# Mutating a minibinder against a glyceraldehyde 3-phosphate dehydrogenase NAD(P) binding domain

## The starting design

The starting design is a 63-residue minibinder that lays a strand alongside a target strand and rests a helix on the neighbouring hydrophobic surface. Its target is a bacterial glyceraldehyde 3-phosphate dehydrogenase NAD(P) binding domain-containing protein, possibly just one domain of it.

Target sequence: MLLMLMQHWREIVKIAINGFGRIGRSVFRILNNRENIDVVAINDIFDKGALTYLLKYDTVMGRFPEEVPLEGDILKTQSQSVKLLAELIQHLYLGRN

Starting binder: PDELGYQITPVRNGRPVRGSRLSPAMREILREIGRRLAAMARSPARRRRFIDSTERQIAAQDQ

Folding the sequences together gives this model.
């Protein structure tokens, strides 16, 4: 236990992904299996069920290799629990204030 | 999001981090994402776009 914690003293990087189109889904696939990364949120205005389906069955990248249940607003994989958000005009909001 | 239709936002304690300072670990991860996306690209132009987009995102977050 202690030795494993010393081996994992590297910072756990927590991130949110804004935009879950093909590129955003590729980013998620890259990050899903990284042990030092938590994807805490995904923001997109598109339907959450559709986003989950497109992650599971991407026409270019193929089928996602594990189950991806959507429990409420939480998209789950074996290593991640991701809050799906649908914030509109987030870029403009930040610029206005 | 930027021209590529995505943006990565660092988070601390469950909230987005605002401001200009990314930790070295966060910068390293953003650059790794850019390299991995570029490696998946099927053309030199797309590889360049992913690398350039990554550096723009880092620069914008460094204010």
């Amino acid at each position: 236990m202690l030795l494993m914690l010393m081996q994992h003293w590297r910072e756990i990087v927590k991130i949110a992904i804004n935009g879950f189109g093909r590129i955003g889904r590729s980013v998620f696939r890259i990050l899903n299996n990284r042990e030092n990364i938590d994807v805490v949120a995904i923001n997109d205005i598109f339907d959450k069920g559709a986003l989950t389906y497109l992650l599971k069955y991407d026409t270019v990248m193929g089928r996602f290799p594990e189950e991806v249940p959507l429990e409420g607003d939480i998209l789950k994989t074996q290593s991640q629990s991701v809050k799906l958000l649908a914030e509109l005009i987030q870029h403009l909001y930040l610029g206005r204030n | 999001p930027d021209e590529l239709g995505y943006q990565i936002t660092p988070v601390r304690n469950g909230r987005p981090v605002r401001g200009s300072r990314l930790s070295p670990a966060m910068r390293e991860i953003l650059r790794e994402i850019g390299r991995r996306l570029a490696a998946m690209a099927r053309s030199p132009a797309r590889r360049r776009r992913f690398i350039d987009s990554t550096e723009r995102q880092i620069a914008a977050q460094d204010q």

Binder Gln7, Thr9 and Val11 make backbone hydrogen bonds with target Asn18, Ala16 and Lys14, respectively. Binder Tyr6, Ile8 and Phe50, together with Met26, Ile29, Ile33 and Leu37 of the first helix, cover a nonpolar patch that includes target Val13, Ile23, Val27 and Ile30. Binder Glu32 forms a salt bridge with target Arg34.

All structures and outcomes here come from computer predictions, not from measurements. Each mutant is made from, and compared with, the best design so far, called the template.

## Val11Trp

Val11Trp leaves predicted affinity about the same and is not kept. Like valine, tryptophan holds the backbone bond to target Lys14 and lies against Lys14, Ile15, Ala16 and Val40. This strand position evidently has room for bulk without profiting from it.

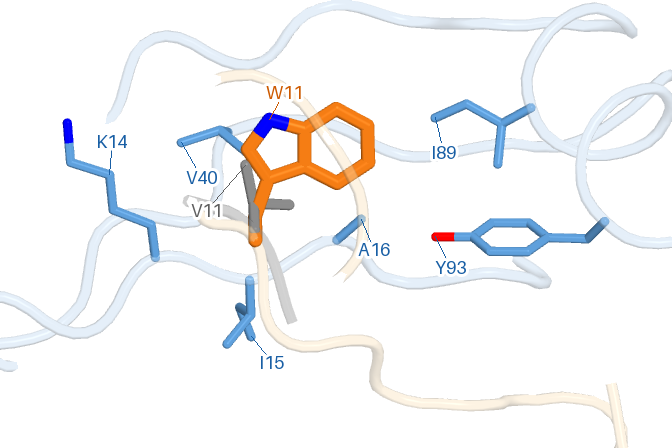
Val11Trp, with the old side chain gray, the new one orange and target residues, including Lys14, Ile15, Ala16 and Val40, blue. Here and below, any dashes link polar atoms that lie close in one sampled model; the text counts only contacts that most of the models share.

## Val11Asp + Ile29Val

With Val11Asp + Ile29Val, computed binding goes down sharply, and the binder cannot be placed reliably. Aspartate brings charge to a largely nonpolar strand site, while valine shortens the helix side chain that met target Val13 and Ile37. Either could be responsible.

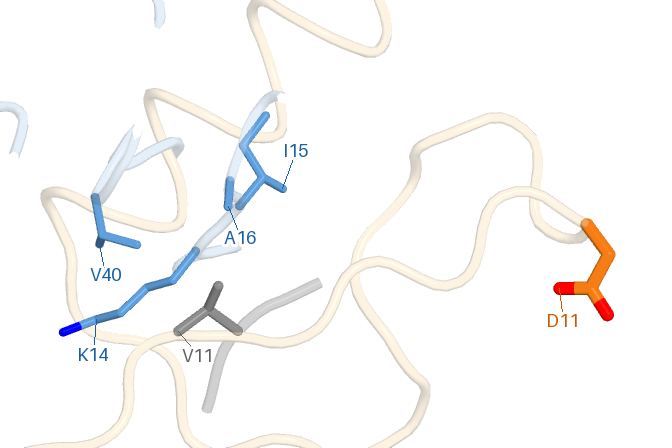
Val11Asp, laid onto the template's pose beside target Lys14, Ile15, Ala16 and Val40.

## Arg36Lys

Predicted affinity rises with Arg36Lys, which joins the template. Both side chains are positive, and both lean from the first helix onto target Ile30, a contact suited to their hydrocarbon stems. Binder Val11 meanwhile loses target Ile15 and Val40, so the contacts do not explain the gain.

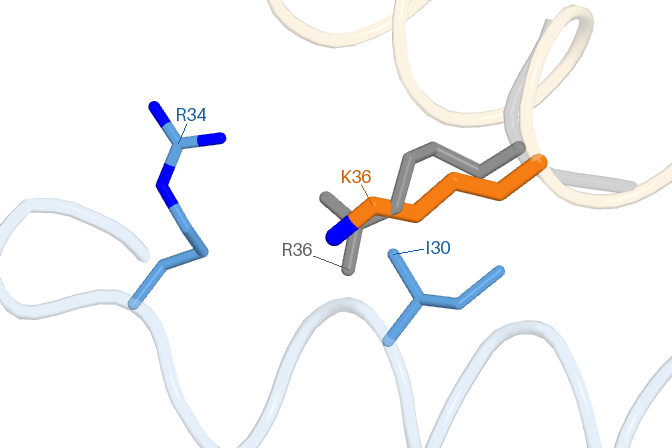
Arg36Lys near target Ile30 and Arg34.

## Glu32Pro

Glu32Pro is predicted to destabilize the complex greatly, leaving no dependable binding geometry. Proline cannot form the salt bridge to target Arg34 and, lacking an amide hydrogen, probably also distorts the binder's helix.

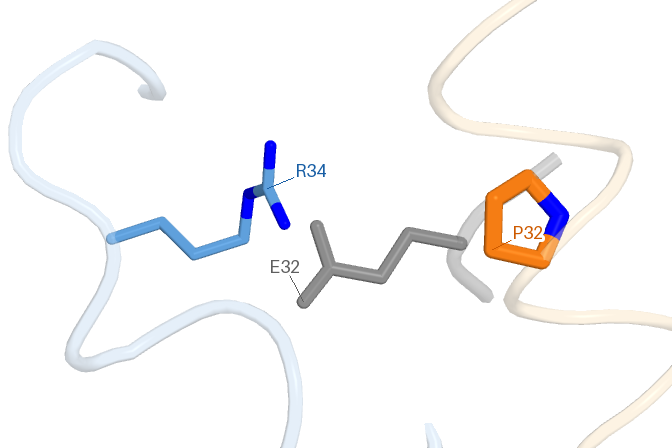
Glu32Pro beside target Arg34.

## Tyr6Leu + Glu32Ser

The modelled interface deteriorates severely with Tyr6Leu + Glu32Ser, and the binder's placement becomes uncertain. The loop gives up the ring that covered target Ile23 and Val27, and the helix again loses its charge opposite target Arg34. Both Glu32 mutants suggest that this salt bridge matters, though neither isolates the charge.

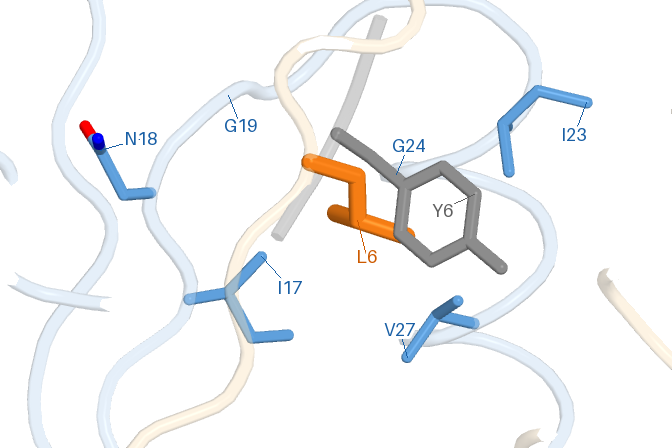
Tyr6Leu among target residues including Asn18, Ile23 and Val27.

## Gly14Asp + Phe50Ile

Gly14Asp + Phe50Ile makes little difference to computed binding, so the template stands. Loop residue 14 loses its backbone bond to target Leu94, and residue 50, in the second helix, leaves target Ile23. Binder Ser23 and Ala25 also release target Glu11. New packing by binder Val11 and Pro16 may compensate.

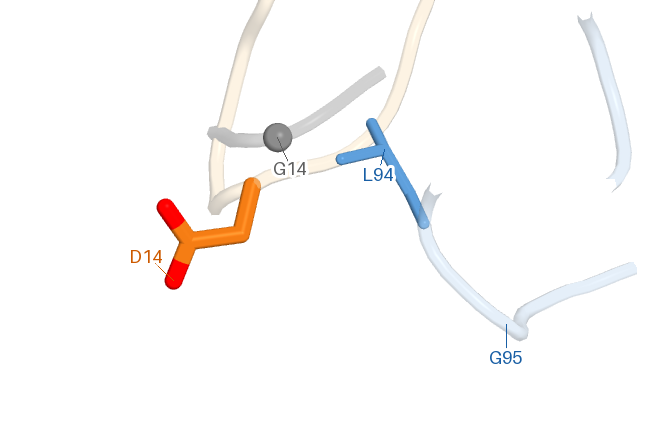
Gly14Asp next to target Leu94 and Gly95.

## Tyr6Asn + Gln7Asn

Predicted affinity holds steady with Tyr6Asn + Gln7Asn, and neither is retained. Binder Asn7 preserves the backbone bond to target Asn18. The small, polar Asn6 leaves target Ile23 and Val27 and merely grazes Asn18 and Gln90, so the tyrosine ring appears dispensable, at least in this pair.

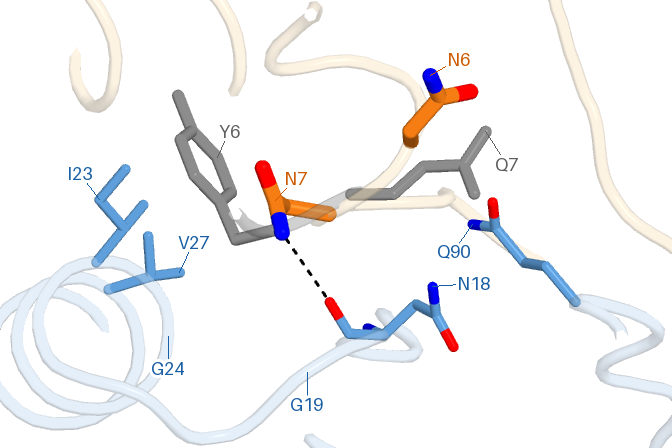
Tyr6Asn + Gln7Asn with target residues including Asn18, Ile23, Val27 and Gln90.

## Leu37Gly

The modelled interaction gets much weaker with Leu37Gly, and no trustworthy pose remains. Leucine spanned Ile23, Val27 and Ile30 along one face of the target helix. Glycine offers nothing to bury there, and its flexibility may also loosen the binder's helix.

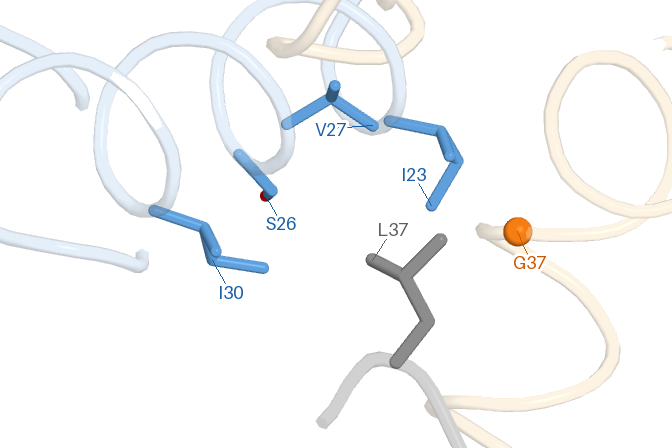
Leu37Gly, laid onto the template's pose against target Ile23, Ser26, Val27 and Ile30.

## Gln7Asp + Ser20Pro

For Gln7Asp + Ser20Pro, predicted affinity falls. The backbone bond to target Asn18 survives, and loop residue 20 has no lasting target contact in either form. However, binder Ile8 and Leu37 both lose target Val27. Aspartate's poor fit to strands or proline's rigidity may disturb that packing indirectly.

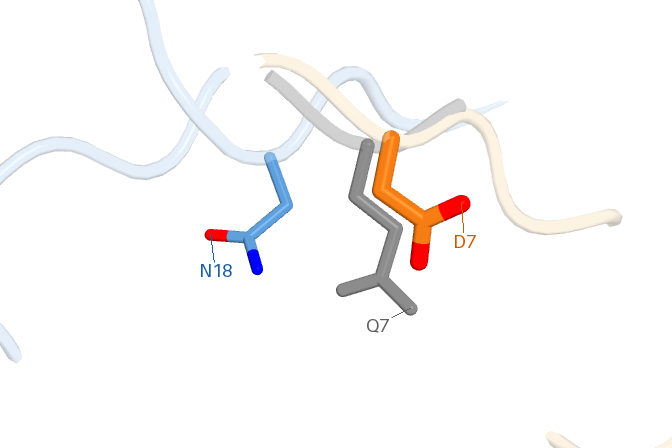
Gln7Asp opposite target Asn18.

## Gln7Leu + Leu37Ala

Gln7Leu + Leu37Ala sends computed binding steeply down, and the binder shifts. Leu7 still pairs with target Asn18, but Ala37 only brushes target Ile23, and binder Tyr6 loses target Ile23 and Val27. Given Leu37Gly, the shortened helix side chain is the likelier cause, although Gln7Leu may contribute.

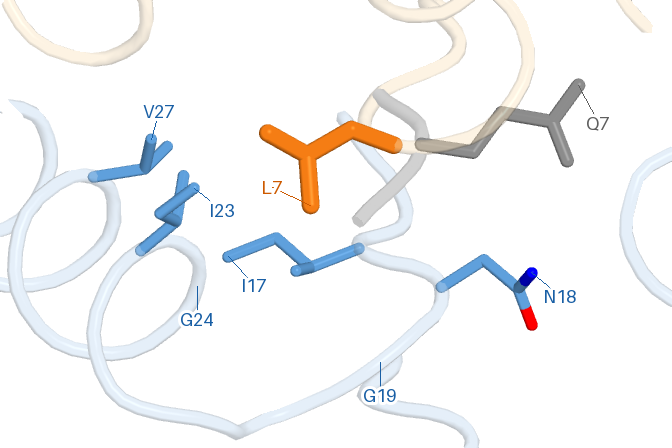
Gln7Leu with target residues including Ile17, Asn18 and Gly19.

## Ala25Ser

Ala25Ser is predicted to destabilize the complex. Alanine, early in the first helix, rested on target Glu11, whereas serine makes only a glancing contact with target Val13. Serine's greater polarity and lower helix preference could both count against it.

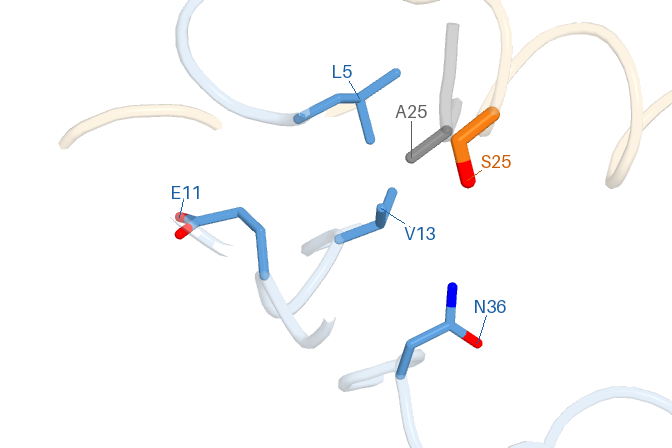
Ala25Ser near target Leu5, Glu11, Val13 and Asn36.

## Pro10Ile

The modelled interface improves with Pro10Ile, and this mutant becomes the template. The side chain's contact moves from target Ile15 to Val13, and binder Arg12 gains a salt bridge with target Glu11 as binder Ser23 and Ala25 let it go. Binder Ile8 also loses target Ile15. Branched, nonpolar isoleucine suits a strand far better than proline, which plausibly outweighs these losses.

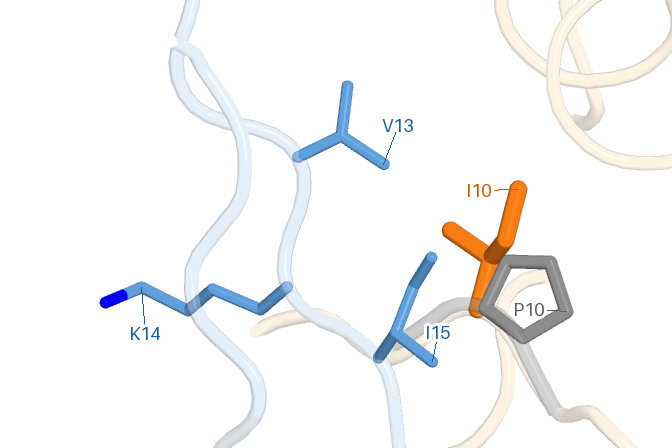
Pro10Ile alongside target Val13, Lys14 and Ile15.

## Ile10Ala

With Ile10Ala, predicted affinity falls markedly. Alanine no longer reaches target Val13 and scarcely meets Lys14. Simply avoiding proline therefore seems insufficient: the position appears to need a substantial, strand-favoring hydrophobic side chain.

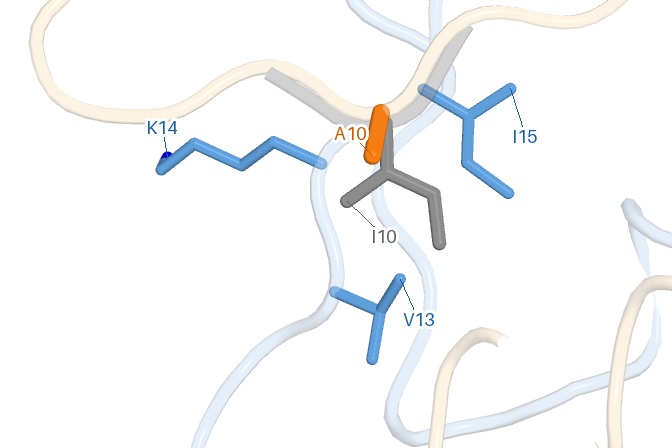
Ile10Ala alongside target Val13, Lys14 and Ile15.

## Val11Tyr + Arg15Leu

Val11Tyr + Arg15Leu makes the modelled interaction weaker. Tyrosine keeps the backbone bond to target Lys14 but transfers its packing from Lys14 to Ala16. In the binder's loop, leucine removes a positive charge near target Arg96 and finds no regular partner. Less repulsion should help, so the cause is unclear.

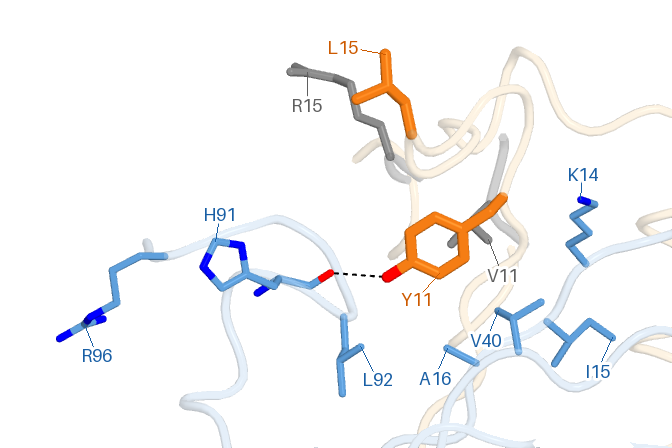
Val11Tyr + Arg15Leu with target residues including Lys14, Ala16 and Arg96.

## Pro1Gly

Computed binding is essentially unchanged by Pro1Gly, which is not adopted. Neither terminal residue engages the target consistently, and a new contact between binder Leu4 and target Ile23 brings no evident benefit.

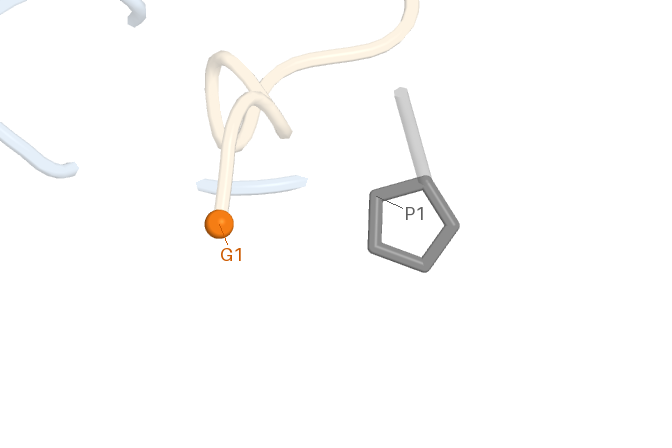
Pro1Gly, with the template laid onto the mutant's pose and no target residue close enough to draw.

## Gln7Met + Arg12Glu

Gln7Met + Arg12Glu is predicted to stabilize the complex, and both mutations enter the template. Methionine maintains the strand's backbone bond to target Asn18. In the loop, glutamate turns the salt bridge with target Glu11 into a meeting of negative charges, normally unfavorable. These contacts do not account for the gain, and neither mutation can be credited alone.

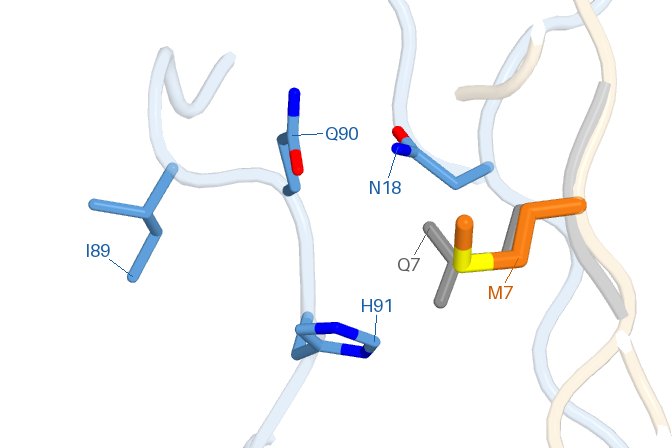
Gln7Met near target Asn18, Ile89, Gln90 and His91.

## Lys36Tyr

With Lys36Tyr, the modelled interface deteriorates greatly. Tyrosine still meets target Ile30 and removes a like charge near target Arg34, but neighbouring binder Leu37 loses its hold on Ile30. A rigid ring may obstruct packing that flexible lysine and arginine allow.

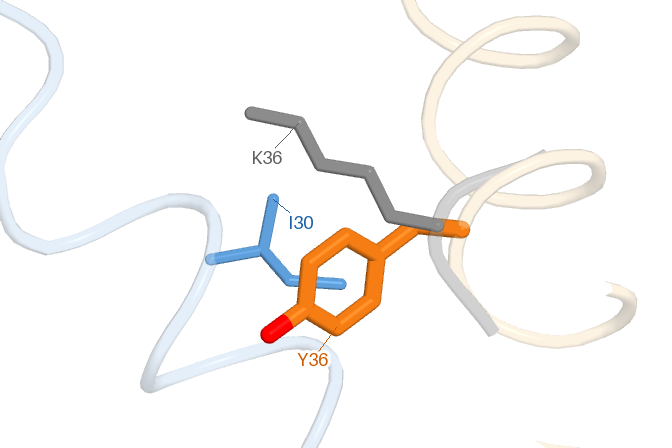
Lys36Tyr against target Ile30.

## Ile33Leu

Computed binding goes down with Ile33Leu. This helix residue keeps target Val27 but exchanges Leu31 for Ile30, while binder Leu37 loses target Ile23. Since the two side chains are equal in size and similarly hydrophobic, the position of the branch probably matters.

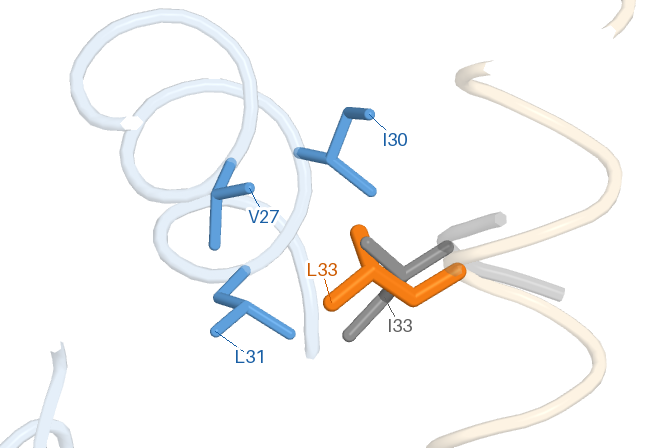
Ile33Leu among target Val27, Ile30 and Leu31.

## Gln7Met + Pro10Ile + Arg12Glu + Arg36Lys

The best design carries these four mutations, and its predicted affinity is far above that of the start, with a confidently modelled interface.

Final binder: PDELGYMITIVENGRPVRGSRLSPAMREILREIGRKLAAMARSPARRRRFIDSTERQIAAQDQ

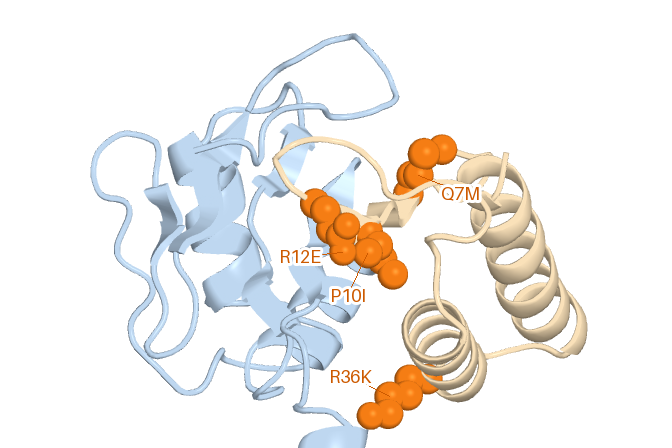
The whole final complex, with the target pale blue, the binder pale orange and the mutated side chains as orange spheres.

## What this target wants from a binder

The predictions favor a binder strand whose positions 7, 9 and 11 pair with the backbone of target Asn18, Ala16 and Lys14. Between them, isoleucines at 8 and 10 cover target Ile15, Val27 and Val13, and both proline and alanine fare worse at 10. Met7 and Glu12 are favored as a pair.

On the binder's first helix, the predictions favor Ile33 and Leu37 against the nonpolar face of the target helix, Glu32 opposite target Arg34, alanine over serine at 25, and lysine over arginine at 36. Binder Ile29 extends the packing to target Val13 and Ile37, whereas the rings of binder Tyr6 and Phe50 look more replaceable. The changes to avoid, by these predictions, are shrinking binder positions 10 or 37, moving the branch at 33, and placing proline at 32 or tyrosine at 36.